A protein surface that mixes carboxylates, glycine-rich loops and an exposed tryptophan poses a double problem: its charges must be compensated as water is displaced, while its aromatic ring needs a close nonpolar fit. Such a site, on an MpsC domain-containing protein from Planctomycetia annotated as part of a Na+-translocating membrane potential-generating system, was the target for a nanobody. All structures and binding outcomes here were computed, not measured.

Target sequence: MSEKGKNSEGAFQYLVGVLEEAVQEGADSVGLEREGGDLMVVQYSKRSGLAQGPVPKELEQALVDEIIHRAGLAHTSRGEIQIDLAGRDYRVIVDERDDWGESAFNLLLKKSTKRRK

Starting nanobody: QVKLEESGGGLVQAGGSLRLSCAASERIDSKYDMAWFRQAPGAEREFVAVIRYGDGSTYYADSVKGRFTISRDNAKVTVYLQMNNLKREDTAVYFCAVRVYTYYGRLYGSKDYWGQGTQVTVSS

Predicted starting complex, target first:
């Protein structure tokens, strides 16, 4: 497995873990935002955000790349990822924003409400 | 309201250097990032460099990496841009910007303030 393939796998598993924790805590969305040189994981409920900790530095670029890839953001700033979180299907709506030269994201958690079409 | 005042712009020969400064009108008690942007005639404003609060991490646009250095004065709300090996494509109005954080994260708790800009013209 190439080094890029290993990083992609680790980044996706990290993303799943972050999103599952947010679901468990009842958050509406997860932000990935620059804070003092870190890419900070922030859980949002309504307008209130609670920082959970930084993305490990060694995973930052791979995580950014993985989100862009899975959400289909190569030519757009909004997409979605269909993903199983703790046994439930979620539609994760991804908004990418430019944060003064660096990517930031909001990952809105929506339970799937209907059968797959 | 935070007002930003840029200085240090002017006319410079290609290959030369120039240092821009930007100072805020008042103290900022919250966390804040400072950045430089630029806008050439007929173009969209583009990011140049940022220095983040806390550890002072920096990030640069690819077009200026290795030639420009952003720095700040930790004692006051002041940011600098050292521009070396200037090229004709660096000709633009340069804007100072400050992002002030009032809540957790950026989504719901920040405000951006912009300076009026300072002209940098690079001649052959």
């Amino acid at each position: 497995m190439s080094e890029k393939g290993k990083n992609s796998e680790g980044a996706f598993q990290y993303l799943v873990g972050v999103l599952e924790e947010a679901v468990q805590e009842g958050a509406d969305s997860v932000g990935l935002e620059r804070e003092g040189g870190d890419l900070m994981v922030v859980q949002y409920s309504k307008r209130s955000g609670l920082a959970q900790g930084p993305v490990p530095k060694e995973l930052e670029q791979a995580l950014v790349d993985e989100i862009i890839h899975r959400a289909g953001l190569a030519h757009t700033s909004r997409g979605e990822i269909q993903i199983d979180l703790a046994g439930r299907d979620y539609r994760v709506i991804v908004d990418e924003r430019d944060d003064w030269g660096e990517s930031a994201f909001n990952l809105l958690l929506k339970k799937s409400t209907k059968r797959r079409k | 309201q935070v007002k930003l005042e840029e200085s240090g712009g002017g006319l410079v020969q290609a290959g030369g250097s120039l240092r821009l400064s930007c100072a805020a009108s008042e103290r900022i008690d919250s966390k804040y990032d400072m950045a430089w942007f630029r806008q050439a005639p007929g173009a969209e404003r583009e990011f140049v460099a940022v220095i983040r609060y806390g550890d002072g991490s920096t990030y640069y646009a690819d077009s200026v990496k290795g030639r420009f250095t952003i720095s700040r004065d930790n004692a006051k709300v002041t940011v600098y841009l050292q521009m070396n090996n200037l090229k004709r494509e660096d000709t633009a109005v340069y804007f100072c910007a400050v992002r002030v954080y009032t809540y957790y994260g950026r989504l719901y708790g920040s405000k951006d303030y912009w300076g009026q800009g300072t002209q940098v013209t690079v001649s052959s």

Numbering runs sequentially along each chain, not by an antibody scheme. Each mutant was made from the current lead, initially the starting nanobody, and its mutations were carried forward only if it surpassed that lead.

## Mutant 1

Arg99→Tyr and Arg106→Asn replaced CDR3 arginines that formed salt bridges with target Asp99 and lay against target Trp100 and Arg34, respectively. The complex was predicted to be far weaker. No reliable pose emerged, perhaps because neutral side chains left the carboxylate uncompensated.

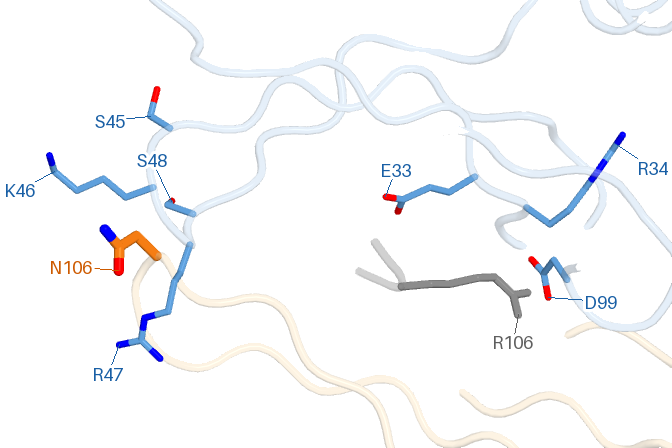
Arg106→Asn overlaid on the earlier pose near target Glu33, Arg34 and Asp99, with the old side chain gray, the new one orange and target residues blue. The close-ups each come from a single predicted structure, whose polar contacts are dashed; a bond that most other predictions lack is treated as absent in the text.

## Mutant 2

Tyr59→Phe altered a CDR2 ring resting on target Gly101 and Glu102, while Asp112→Ile replaced a CDR3 residue grazing target Trp100. For predicted binding, the pair was very harmful. Phe59 kept the packing, but Ile112 found no stable partner and binder Arg106 left target Arg34, hinting at a disturbed CDR3.

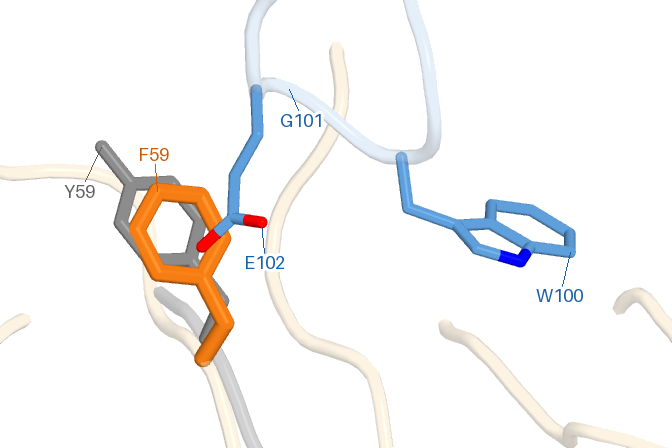
Tyr59→Phe beside target Trp100, Gly101 and Glu102.

## Mutant 3

Arg52→Ser removed CDR2 salt bridges to target Asp99 and Glu102, and Tyr108→Arg replaced a CDR3 ring lying on target Tyr44 and Arg47. The combination was roughly affinity-neutral in the model, and the lead stood. In a shifted pose Ser52 had no steady partner, whereas Arg108 paired with target Asp28 and hydrogen-bonded to target Ser29. A gain may have offset a loss.

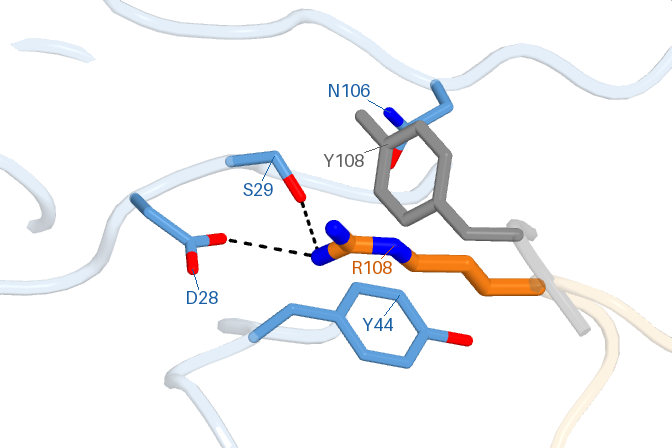
Tyr108→Arg near target Asp28, Ser29 and Tyr44, with the old binder overlaid on the new pose.

## Mutant 4

Tyr59→Trp enlarged the ring on target Gly101 and Glu102, and Asp112→Tyr added one at the edge of target Trp100. Computed affinity fell sharply. Trp59 hydrogen-bonded to the target's Gly101 backbone and Tyr112 reached the indole, but binder Arg52 lost its salt bridge to target Asp99. Added aromatic contact apparently did not make up for what was disturbed.

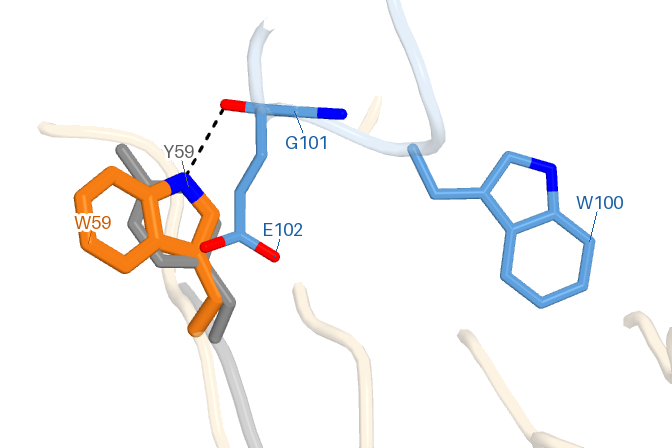
Tyr59→Trp beside target Trp100, Gly101 and Glu102.

## Mutant 5

Val50→Tyr in CDR2 and Leu107→Met in CDR3 changed residues touching target Trp100 and Tyr44, respectively. The result was weaker predicted binding. Tyr50 stayed on the indole and hydrogen-bonded to target Glu102, while Met107 only brushed target Gly49 and Leu50. The pose moved and binder Asp33 left the indole, suggesting crowding.

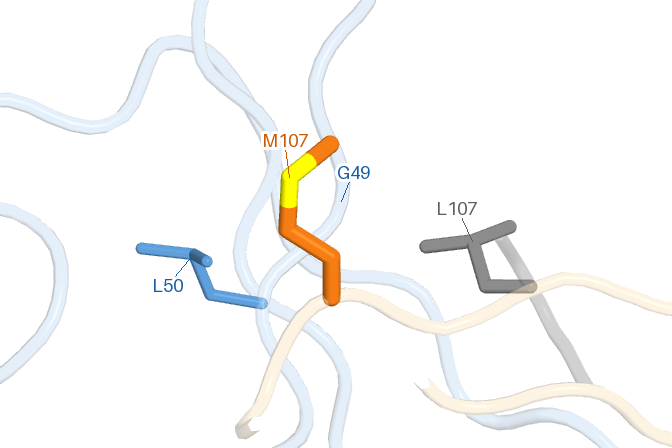
Leu107→Met near target Gly49 and Leu50, with the old binder overlaid on the new pose.

## Mutant 6

Val50→Leu lengthened a side chain against target Trp100, and Gly105→Asn added one where CDR3 skimmed target Glu33 and Tyr44. This mutant was expected to bind less tightly than the current lead. Asn105 gained a hydrogen bond to target Asn106, yet binder Asp33 and Phe47 lost the indole. Leu50 still touched it and may have displaced these neighbors.

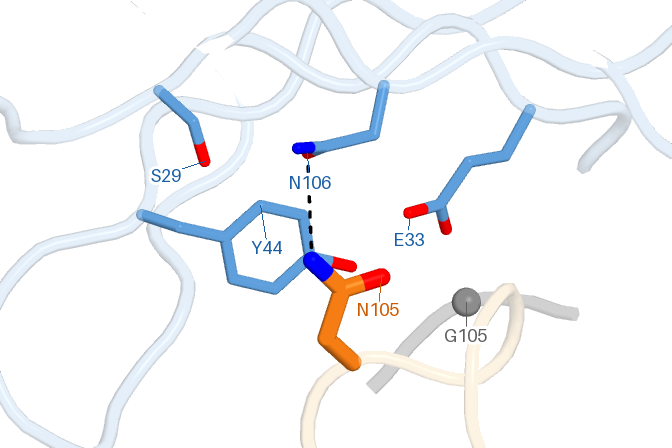
Gly105→Asn near target Glu33, Tyr44 and Asn106, with the old binder overlaid on the new pose.

## Mutant 7

Arg99→Phe and Asp112→Val put hydrocarbon in place of charges beside target Trp100, where the arginine also paired with target Asp99. The modelled complex was much less tight, and its pose was uncertain. Phenylalanine, like tyrosine, could not supply that ion pair, although every mutant lacking Asp112 had also fared badly.

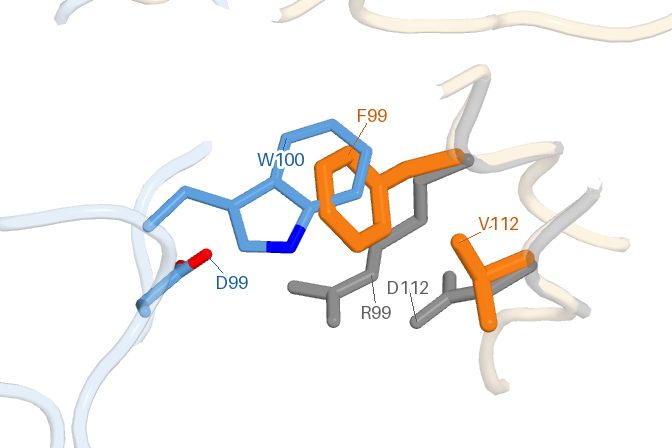
Arg99→Phe and Asp112→Val overlaid on the earlier pose beside target Asp99 and Trp100.

## Mutant 8

Val50→Tyr, against target Trp100, was combined with Asp55→Tyr, a CDR2 position barely reaching target Gly36 and Gly37. The pair was strongly detrimental to predicted binding. Tyr50 again hydrogen-bonded to target Glu102, but Tyr55 made no lasting contact. The pose shifted, taking binder Arg52 away from target Asp99 and near target Lys57, a probably repulsive encounter.

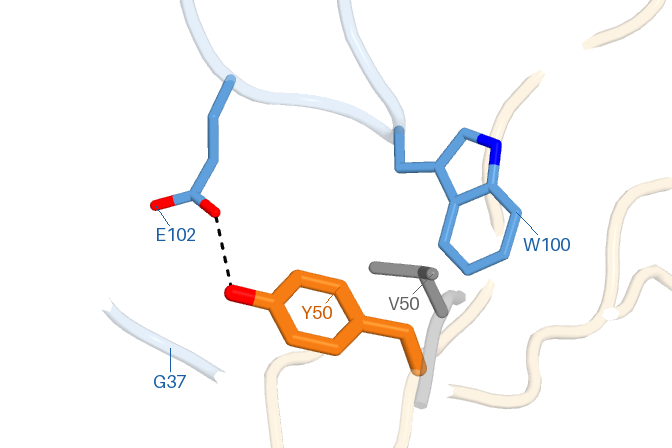
Val50→Tyr beside target Gly37, Trp100 and Glu102.

## Mutant 9

Ala35→Tyr enlarged a CDR1 residue against target Trp100, and Leu107→Ser shortened the one on target Tyr44. The change greatly reduced computed affinity, leaving no dependable pose. The tyrosine may have filled space needed by the indole, though the serine's share was not isolated.

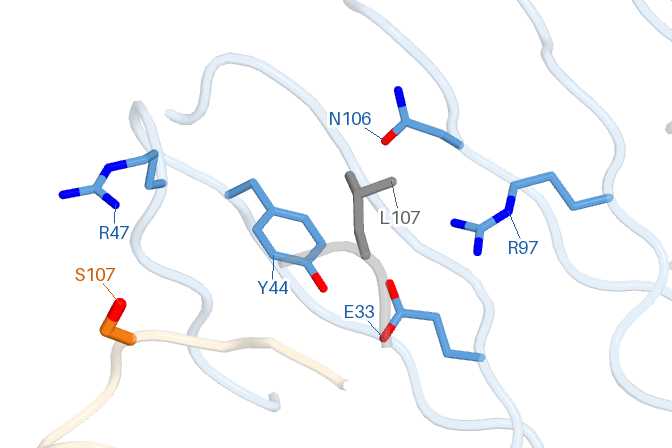
Leu107→Ser overlaid on the earlier pose near target Glu33, Tyr44 and Arg47.

## Mutant 10

Tyr101→Phe trimmed a CDR3 residue with no steady target contact, and Tyr108→Arg again replaced the ring on target Tyr44 and Arg47. Predicted affinity improved, and this mutant became the current lead. Phe101 remained unengaged, while Arg108 kept against target Tyr44 and hydrogen-bonded to target Ser29 and Asn106. Its polar reach plausibly helped, this time with binder Arg52 intact, but neither mutation was tested alone.

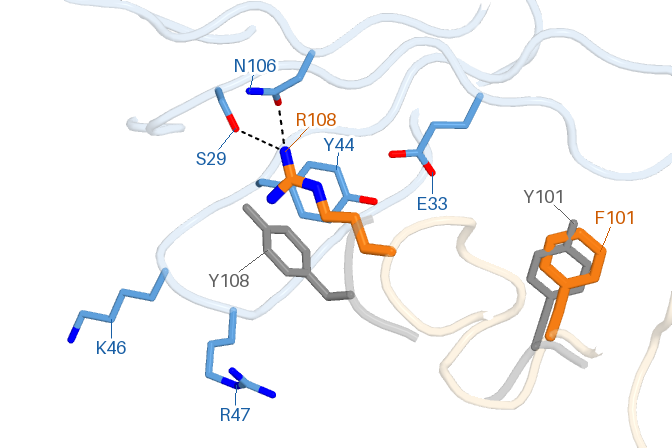
Tyr108→Arg and Tyr101→Phe, with target Ser29, Tyr44 and Asn106.

## Mutant 11

Gly54→Asn changed an unengaged CDR2 position, and Leu107→Glu replaced a leucine now resting on target Asp99. Together they produced tighter predicted binding and became part of the current lead. The pose shifted: Asn54 made a backbone-to-backbone hydrogen bond with target Gly36, and Glu107 merely skirted target Ser48, Gly49 and Leu50. Binder Arg52 lost its salt bridge to target Asp99, but Arg108 now paired with target Glu33 and Glu35. The benefit probably lay in this rearrangement as a whole.

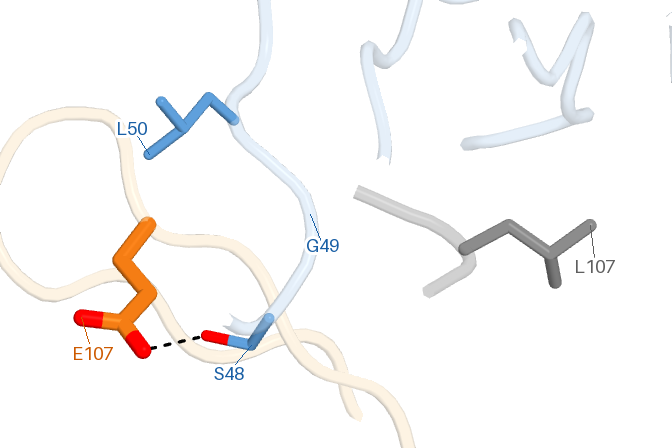
Leu107→Glu near target Ser48, Gly49 and Leu50, with the old binder overlaid on the new pose.

## Mutant 12

Phe101→Gln and Tyr103→Val removed CDR3 rings that now lay on target Glu35, the tyrosine also hydrogen-bonding to it. The mutant was expected to bind more weakly. Gln101 only grazed target Arg34, Val103 had no steady partner, and binder Tyr53 lost its hydrogen bond to target Glu35. Aromatic cover seemed to suit this glutamate.

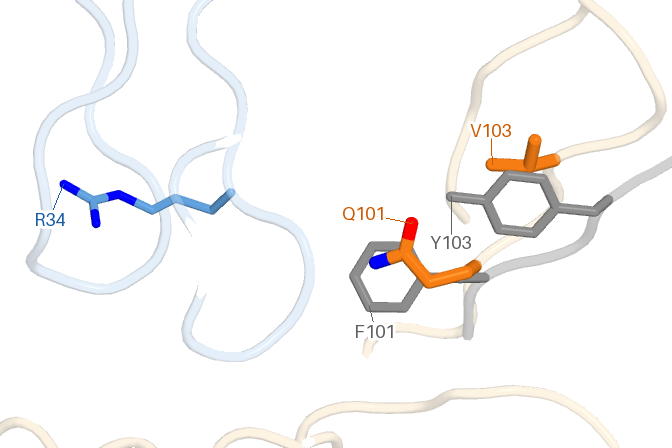
Tyr103→Val and Phe101→Gln near target Arg34, with the old binder overlaid on the new pose.

## Mutant 13

Arg52→Ser removed a salt bridge to target Glu102 and a hydrogen bond to the target's Asp99 backbone, while Phe101→His changed a ring on target Glu35. The predicted complex was far weaker. His101 kept its packing, but Ser52 reached only target Gly36 and Gly37, and binder Tyr59 lost its hydrogen bond to target Glu102. Unlike in mutant 3, no new arginine was introduced that might offset the loss.

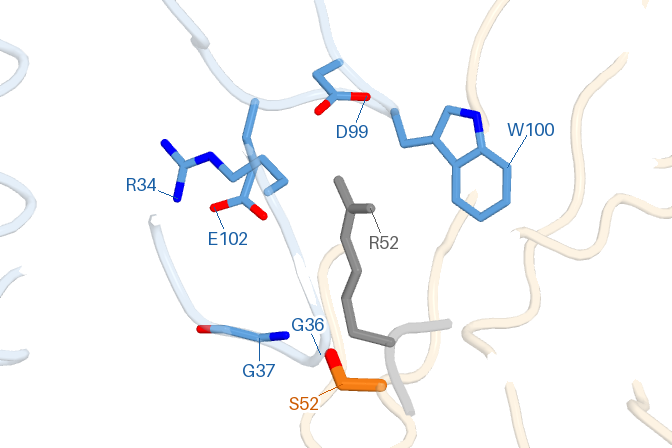
Arg52→Ser among target Gly36, Gly37, Asp99 and Glu102.

## Mutant 14

Asp33→Tyr replaced a CDR1 residue that touched target Trp100 and hydrogen-bonded to the target's Gly36 backbone; Glu107→Ser shortened one skirting target Ser48 to Leu50. In the model, the pair was severely damaging, and no trustworthy pose was found. A ring may not have fitted between glycine loop and indole, though serine at 107 had accompanied a large loss before.

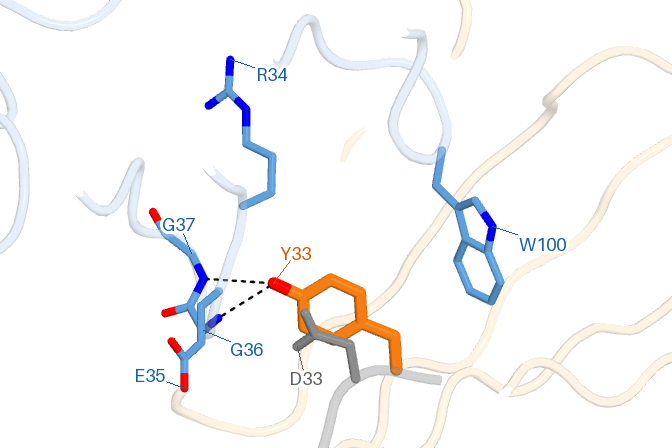
Asp33→Tyr beside target Gly36, Gly37 and Trp100.

## Mutant 15

Ala35→Ser added a hydroxyl against target Trp100, and Glu107→Pro constrained CDR3 near target Ser48 to Leu50. This was predicted to be a strongly affinity-reducing change. Ser35 still met the indole and Pro107 touched target Gly49, but binder Arg106 lost its backbone pairing with target Ala51. Proline may have distorted the loop, or the hydroxyl may have been costly to bury.

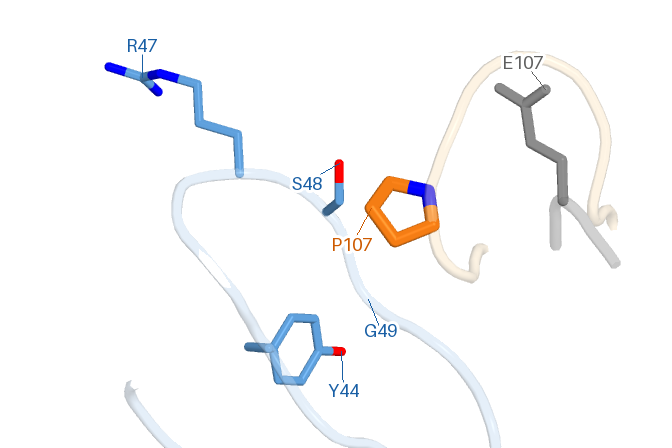
Glu107→Pro near target Ser48 and Gly49, with the old binder overlaid on the new pose.

## Mutant 16

Val50→Leu, against target Trp100, was joined by Arg108→Leu, which removed salt bridges to target Glu33 and Glu35. Predicted affinity was greatly diminished. Leu50 kept the indole, and Leu108 lay on target Glu35 and Met40, offering the acids no countercharge. Crowding at position 50 may have contributed too.

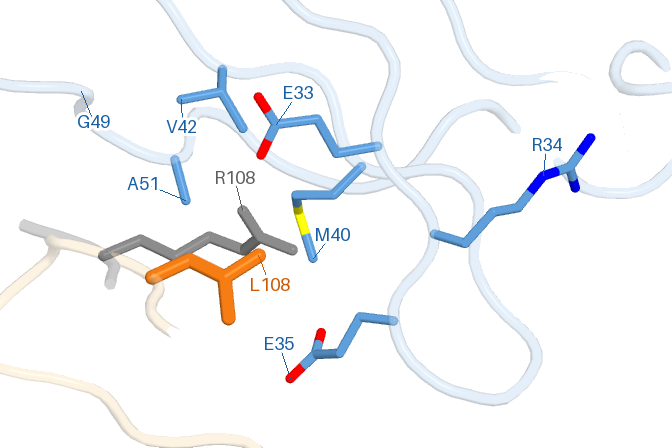
Arg108→Leu among target Glu33, Glu35, Met40 and Val42.

## Mutant 17

Ala35→Met lengthened a side chain against target Trp100, and Arg52→Tyr removed the cation paired with target Glu102. The outcome was much weaker modelled binding, without a credible pose. Either a crowded indole or the missing ion pair could have been responsible.

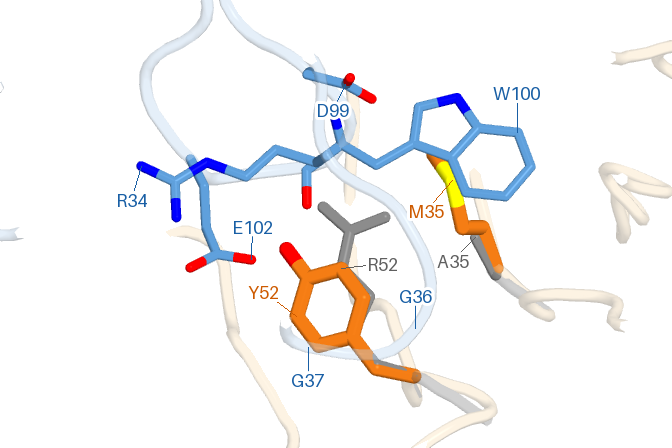
Arg52→Tyr and Ala35→Met overlaid on the earlier pose near target Asp99, Trp100 and Glu102.

## Mutant 18

Tyr59→Ser removed a ring that packed against and hydrogen-bonded to target Glu102, while Ala97→Tyr enlarged a CDR3 residue touching target Trp100. The mutant was expected to bind far less tightly, and its pose could not be settled. Serine was probably too short to reach the glutamate, and tyrosine too large beside the indole.

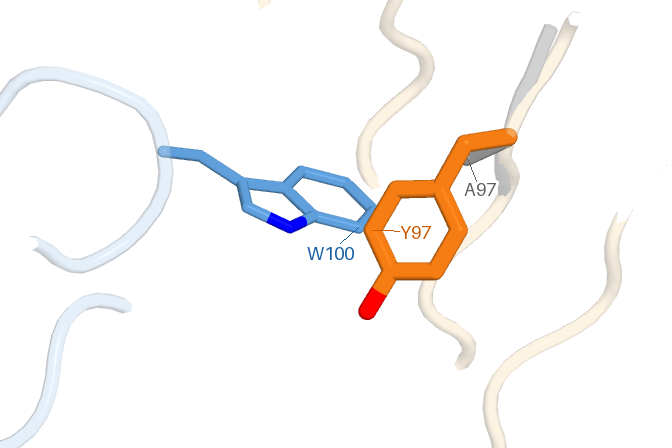
Ala97→Tyr overlaid on the earlier pose beside target Trp100.

## What the target wants

The best design was mutant 11, carrying Gly54→Asn, Tyr101→Phe, Leu107→Glu and Tyr108→Arg. It had a confidently modelled interface and was predicted to bind far better than the starting nanobody.

Final nanobody: QVKLEESGGGLVQAGGSLRLSCAASERIDSKYDMAWFRQAPGAEREFVAVIRYNDGSTYYADSVKGRFTISRDNAKVTVYLQMNNLKREDTAVYFCAVRVFTYYGRERGSKDYWGQGTQVTVSS

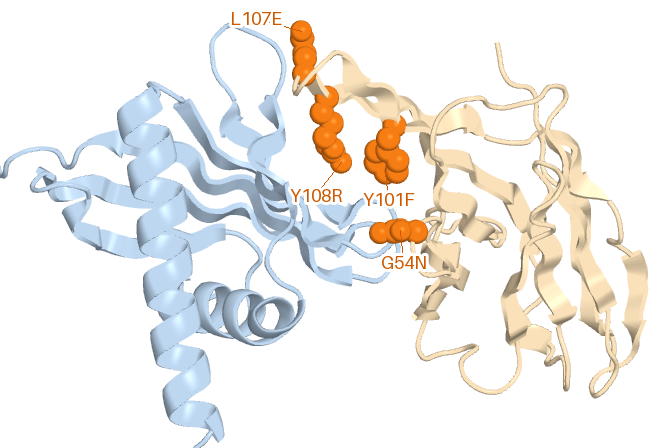
The final complex, with the target pale blue, the binder pale orange and side chains that differ from the start as orange spheres.

The predictions favored a snug pocket for target Trp100, formed by binder Asp33, Ala35, Phe37, Phe47, Val50, Ala97 and Arg99. Around it they favored long cations: binder Arg99 for target Asp99, Arg52 for target Glu102, and Arg108 for target Glu33 and Glu35. Aromatic residues completed the rim, with binder Tyr53, Phe101 and Tyr103 on target Glu35 and Tyr59 on target Glu102. Backbone hydrogen bonds joined binder Asn54 and Asp55 to target Gly36, Arg106 to target Ala51, and Arg108 to target Gly49.

Because mutations came in pairs, these preferences remain inferences. The predictions argued against added bulk at binder positions 33, 35, 50 and 97, neutral replacements for the arginines facing acids, uncharged hydrophobic residues at 112, and serine or proline at 107.